A tryptophan in one of its loops is the most distinctive residue of this site on Immunity protein 26 from Paenibacillaceae. The site also offers a tyrosine, a cluster of aspartates, several basic side chains and a patch of aliphatic ones.

Target sequence: MGISKKNRRKIIRQGKVFYWYVNPDYDDAGKIKVHILSEDKKFIVAYEIGQVSRMGKSPYLVVIGQEFNGYSLQRTGYIRAWTPAWDDFPATPLLVGKIIDWCYSEKQEIVLVDWKGELISGV

Starting binder, an 87-residue minibinder: DNNDEEFKLFLIFLRYRLHKFFEKVARKYDSIKKKGKKISPEATKFFSKMEKLFKGGAGDPGEIKEAIKLFKSSEFSALLEELKRLQ

In silico complex, binder last:
Amino acid sequence: MGISKKNRRKIIRQGKVFYWYVNPDYDDAGKIKVHILSEDKKFIVAYEIGQVSRMGKSPYLVVIGQEFNGYSLQRTGYIRAWTPAWDDFPATPLLVGKIIDWCYSEKQEIVLVDWKGELISGV
Amino acid sequence: DNNDEEFKLFLIFLRYRLHKFFEKVARKYDSIKKKGKKISPEATKFFSKMEKLFKGGAGDPGEIKEAIKLFKSSEFSALLEELKRLQ
């Protein structure tokens, strides 16, 4: 399934073209998510907006595509990683830029979690 | 080839949707366990298999085929019937 060109916005970061859109995700309880894709479709991530205000859980993003710096993507095409605590409500071009920059940054440690939000050993 | 790239993208998003579907079922199952209700051995077997398949972002190219097999299994059918009854 391709990404509709309607209702998507364009941003240029890291010398690359990205597209992003914000929709409720009805496959995931209607959570409002921003999806960000590179033009070449190698970078694809999803982030639920408004996570930082929630008690007791670190914010995370889902890496759907193959590009994510600091992690071997040959073994995964779907991971959940803790993110920095951004000002993540509402979804803005600034937030999108921070997500992209962080995903391509050199990271000392990547914390992976499962669907319950529990740590995955071997990270 | 554009058809190959479109198919790869389709598979990526299909896998994404399968992960979300597993998570939805797993949350219902977890909710039932938290209420102290008994879960059948068949439903437990299904969850063990699904957790192994999706835990840690295993990302195996065969993941989609294995997930489809599990969703066609008698264990999954038993889980669905059990979820109807215990709701």
């Amino acid at each position: 399934m391709g990404i509709s060109k309607k209702n998507r916005r364009k941003i240029i970061r890291q010398g690359k073209v990205f597209y992003w859109y914000v929709n409720p995700d009805y496959d995931d309880a209607g959570k409002i998510k921003v999806h960000i894709l590179s033009e070449d479709k190698k970078f694809i991530v999803a982030y639920e907006i408004g996570q930082v205000s929630r008690m007791g859980k670190s914010p995370y993003l889902v890496v759907i595509g193959q590009e994510f710096n600091g992690y071997s993507l040959q073994r995964t095409g779907y991971i959940r990683a803790w993110t920095p605590a951004w000002d993540d409500f509402p979804a803005t071009p600034l937030l999108v830029g921070k997500i992209i920059d962080w995903c391509y940054s050199e990271k000392q440690e990547i914390v992976l979690v499962d669907w319950k939000g529990e740590l995955i050993s071997g990270v | 080839d554009n058809n190959d790239e479109e198919f790869k993208l389709f598979l990526i998003f299909l896998r994404y949707r399968l992960h979300k579907f597993f998570e939805k079922v797993a949350r219902k199952y977890d909710s039932i366990k938290k209420k102290g209700k008994k879960i059948s051995p068949e439903a437990t077997k299904f969850f063990s298999k699904m957790e192994k398949l999706f835990k840690g972002g295993a990302g195996d190219p065969g993941e989609i085929k294995e997930a489809i097999k599990l969703f066609k299994s008698s264990e999954f059918s038993a889980l669905l019937e059990e979820l109807k009854r215990l709701q």

All structures here are modelled, and every change in binding is a prediction rather than a measurement.

The binder lays its first helix across the site. Its Leu9, Ile12, Phe13 and Tyr16 meet the largely aliphatic end, its Arg17 and Lys20 face the aspartates, and its residues 22, 23, 26, 27 and 30 gather around target Trp115. All mutations are in the binder. Each mutant is compared with the reference, the best design so far, which is initially the starting binder.

## Mutant 1: K20Q, R27N

Binder Lys20 forms salt bridges with target Asp25 and Asp27, while binder Arg27 hydrogen-bonds to the backbone of target Trp115. With both changed to neutral amides, predicted binding is much weaker. No reliable pose emerges. Losing positive charge beside the aspartates is a plausible cause, though the two mutations cannot be separated.

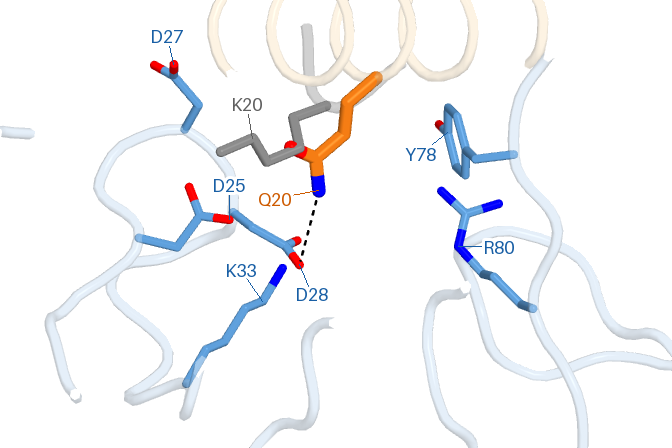
K20Q near target Asp25 and Asp27, with the old side chain gray, the new one orange and target residues blue. Each close-up shows one of several predicted models, with close polar atoms joined by dashes; only those that persist from model to model count as bonds in the text.

## Mutant 2: Y16K, E23L

Binder Tyr16 hydrogen-bonds to target His35 and rests against Ile64 and Tyr78; binder Glu23 engages target Tyr78, Arg80 and Trp115. The mutant is a far poorer predicted binder and cannot be placed with confidence. Lysine may be costly where an aromatic ring covered nonpolar surface, and the leucine's part is unknown.

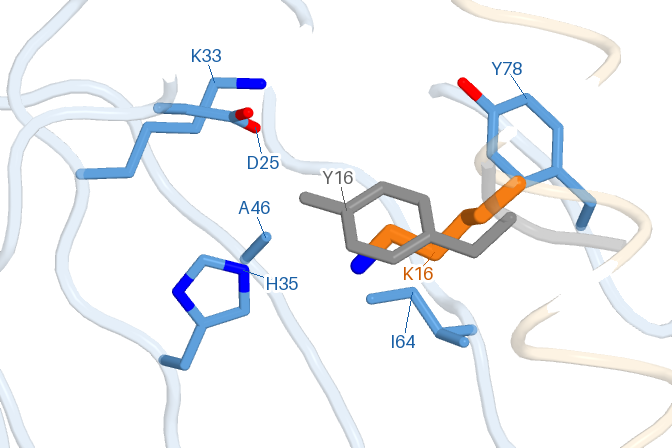
Y16K laid onto the reference pose, with target His35, Ile64 and Tyr78.

## Mutant 3: Y16S, R27K, D30H

Serine replaces the binder ring that meets target His35, Ile64 and Tyr78, and binder Arg27 and Asp30, both against target Trp115, also change. The combination is computed to be strongly unfavorable. Its bound geometry is uncertain, but serine is probably too small to cover the same surface.

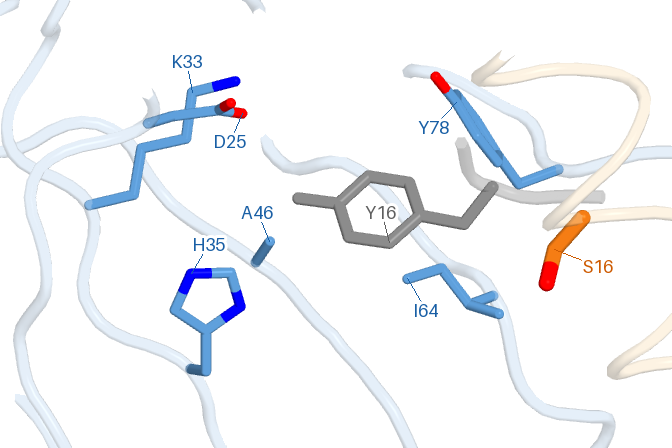
Y16S among target Lys33, His35, Ile64 and Tyr78.

## Mutant 4: L9A, D30E, A58Y

At opposite ends of the binder's contact face, Leu9 lies against target Lys41 and Asp30 against target Trp115. Ala58, in a binder loop, grazes target Arg75 and Thr76. Mutating all three is predicted to weaken binding greatly. With no dependable pose, lost leucine contact and crowding by tyrosine remain only possibilities.

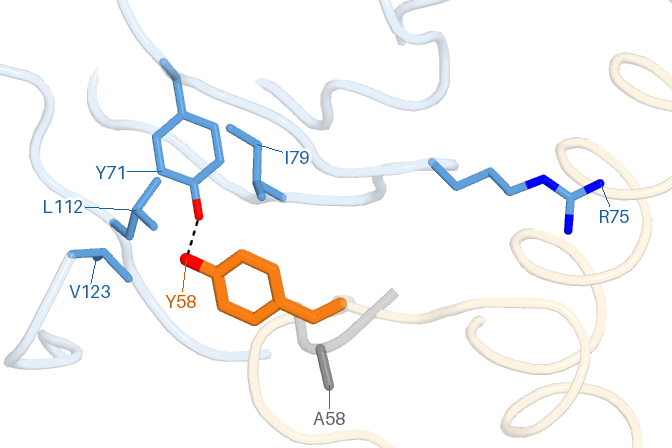
A58Y with target Tyr71, Arg75 and Ile79.

## Mutant 5: R17K, K24L

Binder Arg17 forms a salt bridge with target Asp27, and binder Lys24 only brushes target Tyr26 and Asp27. Predicted binding of the mutant is far weaker, and its placement is unresolved. Lysine keeps the charge at position 17 but lacks arginine's reach, while leucine removes a charge near the acidic loop; either could matter.

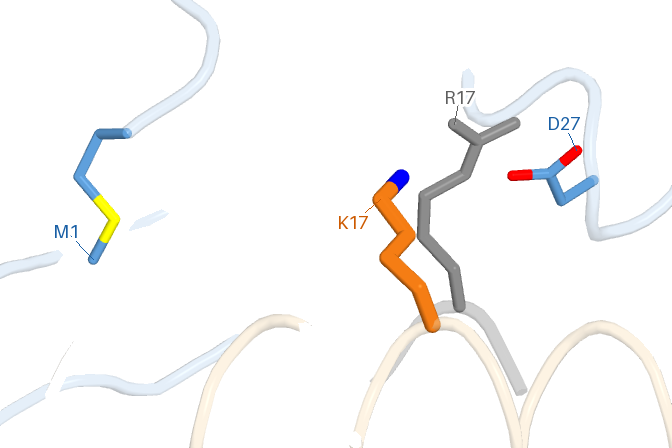
R17K with target Met1 and Asp27.

## Mutant 6: K20A, E23S

Small side chains replace binder Lys20, paired with target Asp25 and Asp27, and binder Glu23, paired with target Arg80. The change is computed to be highly unfavorable, with no trustworthy model of the complex. Shortening both probably leaves the middle of the helix with little to hold the target.

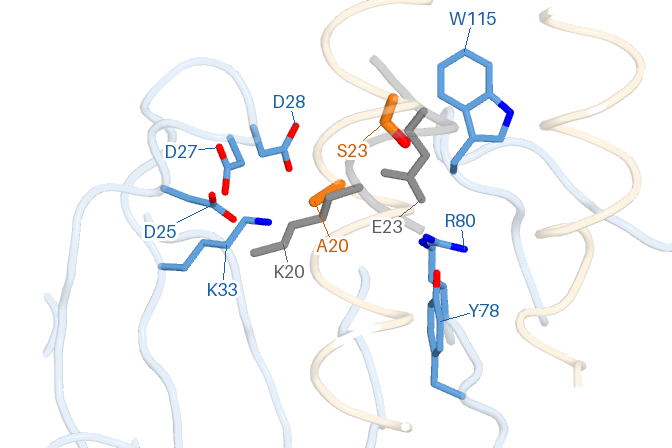
E23S and K20A with target Asp25, Asp27, Arg80 and Trp115.

## Mutant 7: A26V, D30E

Binder Ala26 and Asp30 both sit against target Trp115. Enlarging them gives a much poorer predicted binder. Val26 still touches the tryptophan, whereas Glu30 leaves it for a salt bridge with target Lys116. Farther along, binder Tyr16 trades target His35 for Lys33 and Val62, and binder Phe13 loses target Leu37. These distant changes suggest that added bulk near the tryptophan shifts the whole helix.

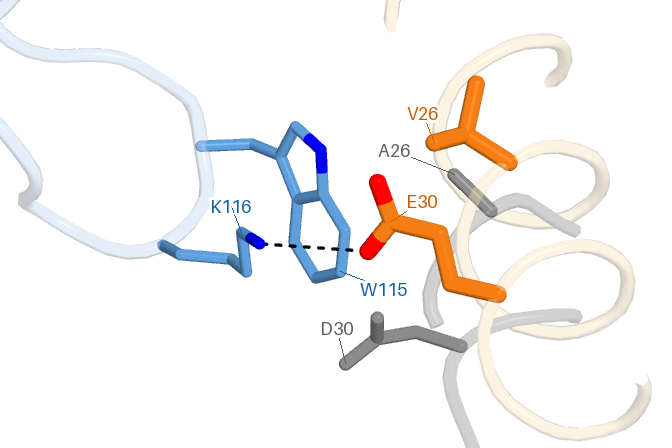
D30E and A26V beside target Trp115 and Lys116.

## Mutant 8: I12M, F13W, R27E

Binder Ile12 contacts target Ile64, binder Phe13 nestles among target Ile3, Leu37 and Ile44, and binder Arg27 bonds to the backbone of target Trp115. The mutations are predicted to weaken binding sharply. Met12 only skims the target, Trp13 finds no lasting partner, and Glu27 touches Trp115 without the hydrogen bond. Poorer fit at the aliphatic patch and the lost bond may both contribute.

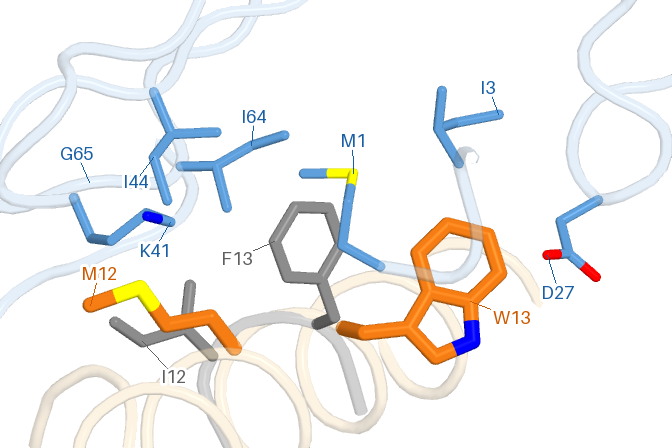
F13W and I12M with target Ile3, Lys41, Ile44 and Ile64.

## Mutant 9: I12Q, K20Y, E23K

Binder Ile12, Lys20 and Glu23 meet the target's Ile64, aspartates and Arg80, respectively. Their replacement is computed to be very unfavorable, and no convincing pose results. Tyrosine cannot form the lysine's salt bridges, and Lys23 would bring a like charge toward Arg80, so mismatched charge is a likely factor.

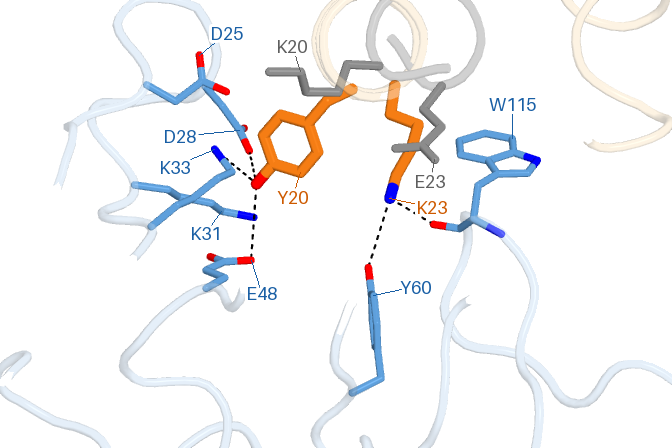
K20Y and E23K with target Asp25, Asp28, Lys31 and Trp115.

## Mutant 10: R15K, R17Y, E23P

Binder Arg15 lies over target Gly77, while binder Arg17 and Glu23 pair with target Asp27 and Arg80. This mutant is a far poorer predicted binder, with no settled position on the target. Proline lacks the backbone hydrogen that a helix needs, so it may distort the main contact helix.

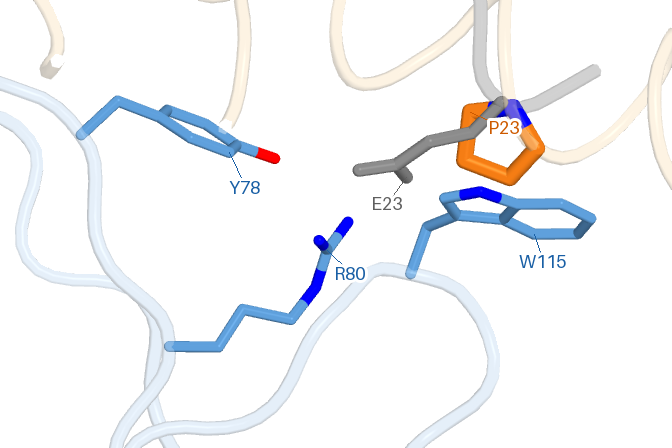
E23P laid onto the reference pose, with target Tyr78, Arg80 and Trp115.

## Mutant 11: Y16L, K20E

Binder Tyr16 bonds to target His35, and one turn away binder Lys20 bridges target Asp25 and Asp27. Predicted binding is much weaker after the mutations. The new contacts cannot be assigned, but repulsion between glutamate and the aspartates is a reasonable inference.

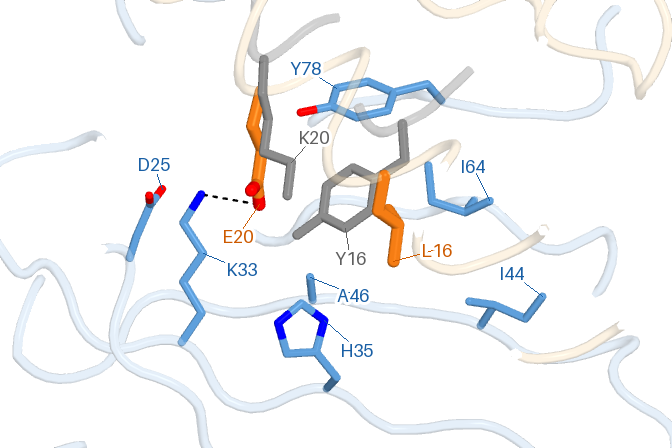
Y16L and K20E with target Asp25, Lys33, His35 and Ile64.

## Mutant 12: L9E, A26P

Binder Leu9 touches target Lys41, and binder Ala26 touches target Trp115. The pair of mutations is computed to be strongly unfavorable and yields no reliable complex. Glutamate could in principle pair with Lys41, but proline probably disturbs the helix where it meets the tryptophan.

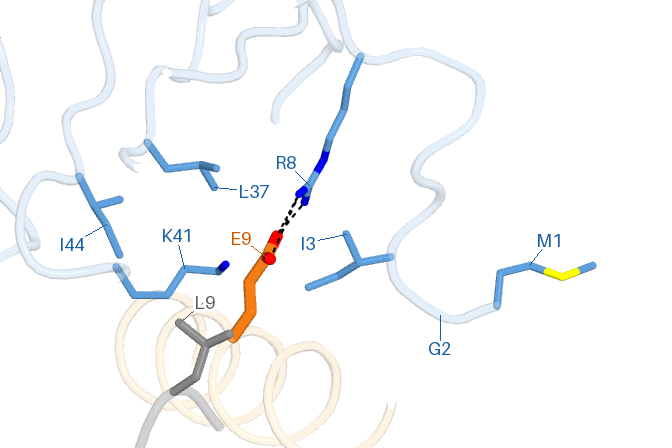
L9E with target Ile3, Arg8, Leu37 and Lys41.

## Mutant 13: E23I, G57M

Binder Glu23 reaches target Tyr78, Arg80 and Trp115, and binder loop residue Gly57 lightly touches the target stretch from Arg75 to Ile79. The mutations are predicted to weaken binding greatly. Ile23 just reaches Arg80, and Met57 makes only glancing contact. Binder Ile12, Arg15 and Tyr16 also lose interactions, which suggests a more loosely seated helix.

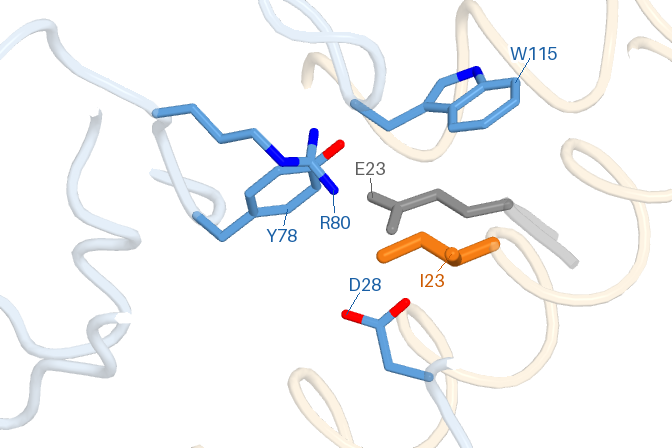
E23I with target Asp28, Tyr78, Arg80 and Trp115.

## Mutant 14: R17E, E23L, A58M

Binder Arg17 pairs with target Asp27, binder Glu23 with target Arg80, and binder Ala58 lies at the fringe near target Arg75 and Thr76. Predicted binding is far weaker, and the pose is undetermined. Reversing the charge opposite Asp27 is a plausible cause. The starting binder remains the reference.

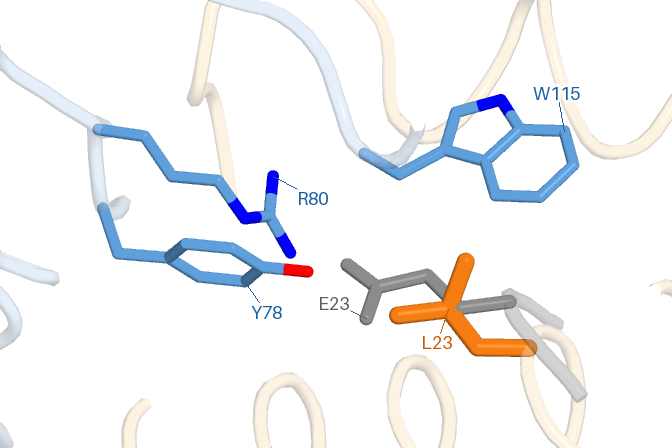
E23L with target Tyr78, Arg80 and Trp115.

## Mutant 15: K8Q, A58M

Binder Lys8, in the first helix, has no persistent target partner, and binder Ala58 grazes target Arg75 and Thr76. This mutant is a better predicted binder and becomes the reference, carrying both mutations forward. Neither new side chain holds a target contact. Elsewhere, binder Arg15 gains a hydrogen bond to the backbone of target Gly77, and binder Phe13 loses target Leu37. The contacts do not clearly explain the gain.

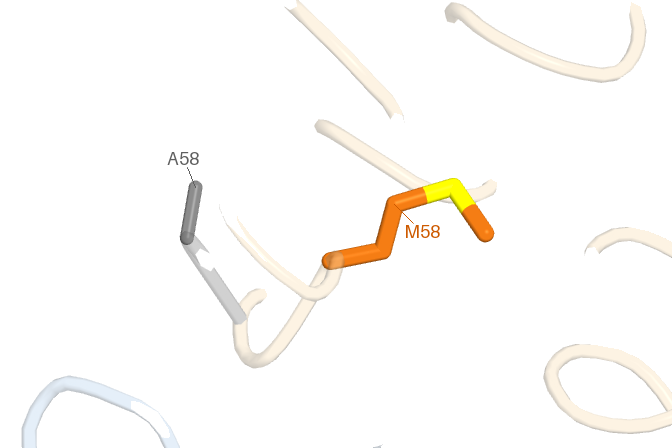
A58M, with the old binder laid onto the new pose and no target residue close enough to draw.

## Mutant 16: H19N, E23L, K55N

Binder His19 rests on target Tyr78. Binder Glu23 hydrogen-bonds to that tyrosine, pairs with target Arg80 and touches Trp115, while Lys55 in the binder's second helix makes no regular contact. The combination is computed to be favorable, and all three mutations enter the reference.

Asn19 stays on Tyr78, Leu23 lies against target Asp28 and Trp115, and Asn55 meets target Asp114 and hydrogen-bonds to the Trp115 backbone. The first helix also adjusts: binder Ile12 moves from target Ile64 to Gln66, binder Phe13 loses target Ile44, and binder Arg15 loses its backbone bond. A nonpolar neighbor for the tryptophan and a new anchor from the second helix may outweigh the lost salt bridge. E23L also occurs in mutants 2 and 14, both far poorer predicted binders, so the accompanying mutations evidently matter.

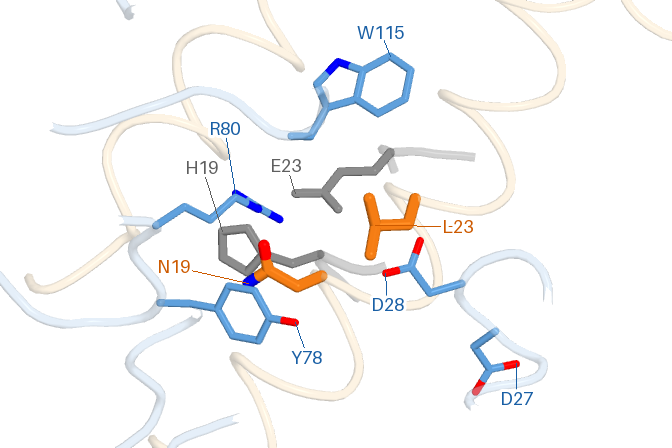
E23L and H19N with target Asp28, Tyr78, Arg80 and Trp115.

## Mutant 17: F22L, A26W, D60S

Binder Phe22 and Ala26 flank target Trp115, and binder loop residue Asp60 just reaches target Gln74. Predicted binding is much weaker than for the reference, with no credible pose. A tryptophan probably cannot fit in the alanine's space, in keeping with mutant 7, although losing the phenylalanine ring may also count.

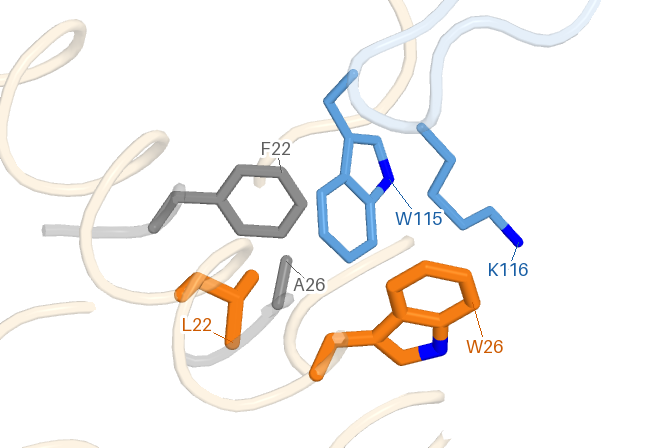
A26W and F22L beside target Trp115 and Lys116.

## Mutant 18: R27Y, G59P

In the current reference, binder Arg27 pairs with target Asp28 and touches Ala29, but sits near the like charge of target Lys31. Binder loop residue Gly59 brushes target Gln74 and Gly77. The mutations are predicted to strengthen binding, and both are kept.

Tyr27 hydrogen-bonds to Asp28 and Lys31 and lies against target Asp28, Ala29 and Trp115, while Pro59 rests on target Arg75. A neutral hydroxyl can both donate and accept hydrogen bonds, which likely suits this mix of charges. Proline may also stiffen the loop, and neither effect is isolated.

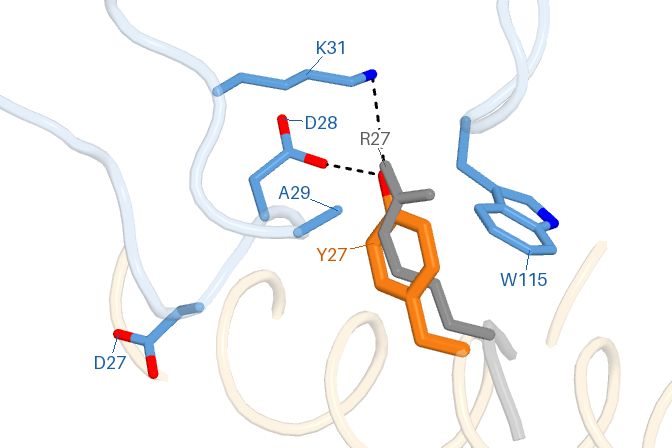
R27Y with target Asp28, Ala29, Lys31 and Trp115.

## Mutant 19: Y16M, K24R

Binder Tyr16 now contacts target Met1 and Ile64, and binder Lys24 is at the edge of contact with target Asp27. Predicted binding is essentially unchanged, so the reference stands. Met16 lies against target Ile64 and Tyr78, Arg24 settles against Asp27, and binder Ile12 loses target Gln66. In this background, a long nonpolar side chain seems able to replace the ring, unless the arginine offsets a loss.

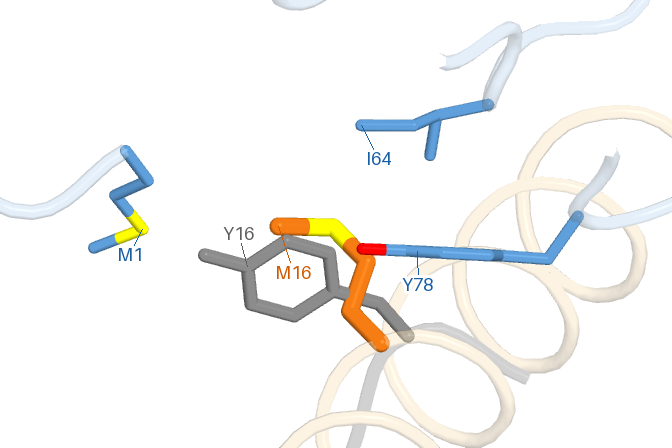
Y16M with target Met1, Ile64 and Tyr78.

## The final design and what the target favors

The best design is mutant 18, which carries K8Q, H19N, E23L, R27Y, K55N, A58M and G59P. Its predicted binding is far stronger than that of the starting binder, and its interface is modelled with confidence.

Final sequence: DNNDEEFQLFLIFLRYRLNKFFLKVAYKYDSIKKKGKKISPEATKFFSKMEKLFNGGMPDPGEIKEAIKLFKSSEFSALLEELKRLQ

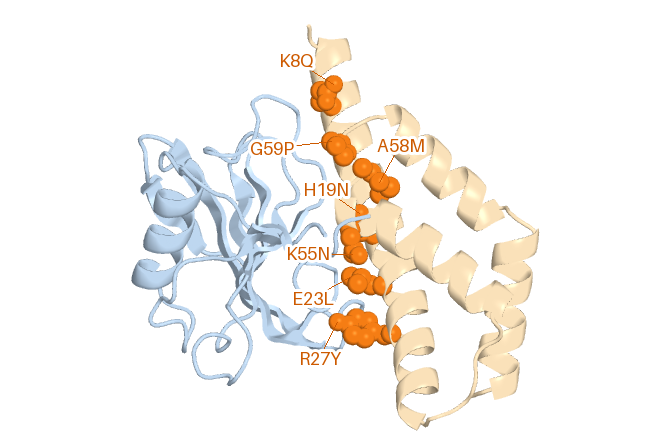
The final complex, with the target pale blue, the binder pale orange and side chains that differ from the start as orange spheres.

The predictions favor a binder that surrounds target Trp115. Binder Phe22, Leu23, a small Ala26, Tyr27 and Asp30 line it from the first helix, and Glu51 and Asn55 add hydrogen bonds from the second. At binder position 27, a neutral aromatic with a hydroxyl also suits target Asp28 and Lys31.

Along the rest of the helix, they favor positive side chains at binder positions 17 and 20, near the target's aspartates, and hydrophobic ones at 9, 12 and 13, with tyrosine or perhaps methionine at 16 against target Ile64. Binder Arg15, Asn19, Gly57 and Pro59 hold the target loop from Arg75 to Tyr78.

The models disfavor mutants with proline inside the contact helix, added bulk at 13 or 26, lost or reversed charge at 17 or 20, or a small polar or charged residue at 16. Because every mutant combines mutations, these preferences for single positions remain inferences.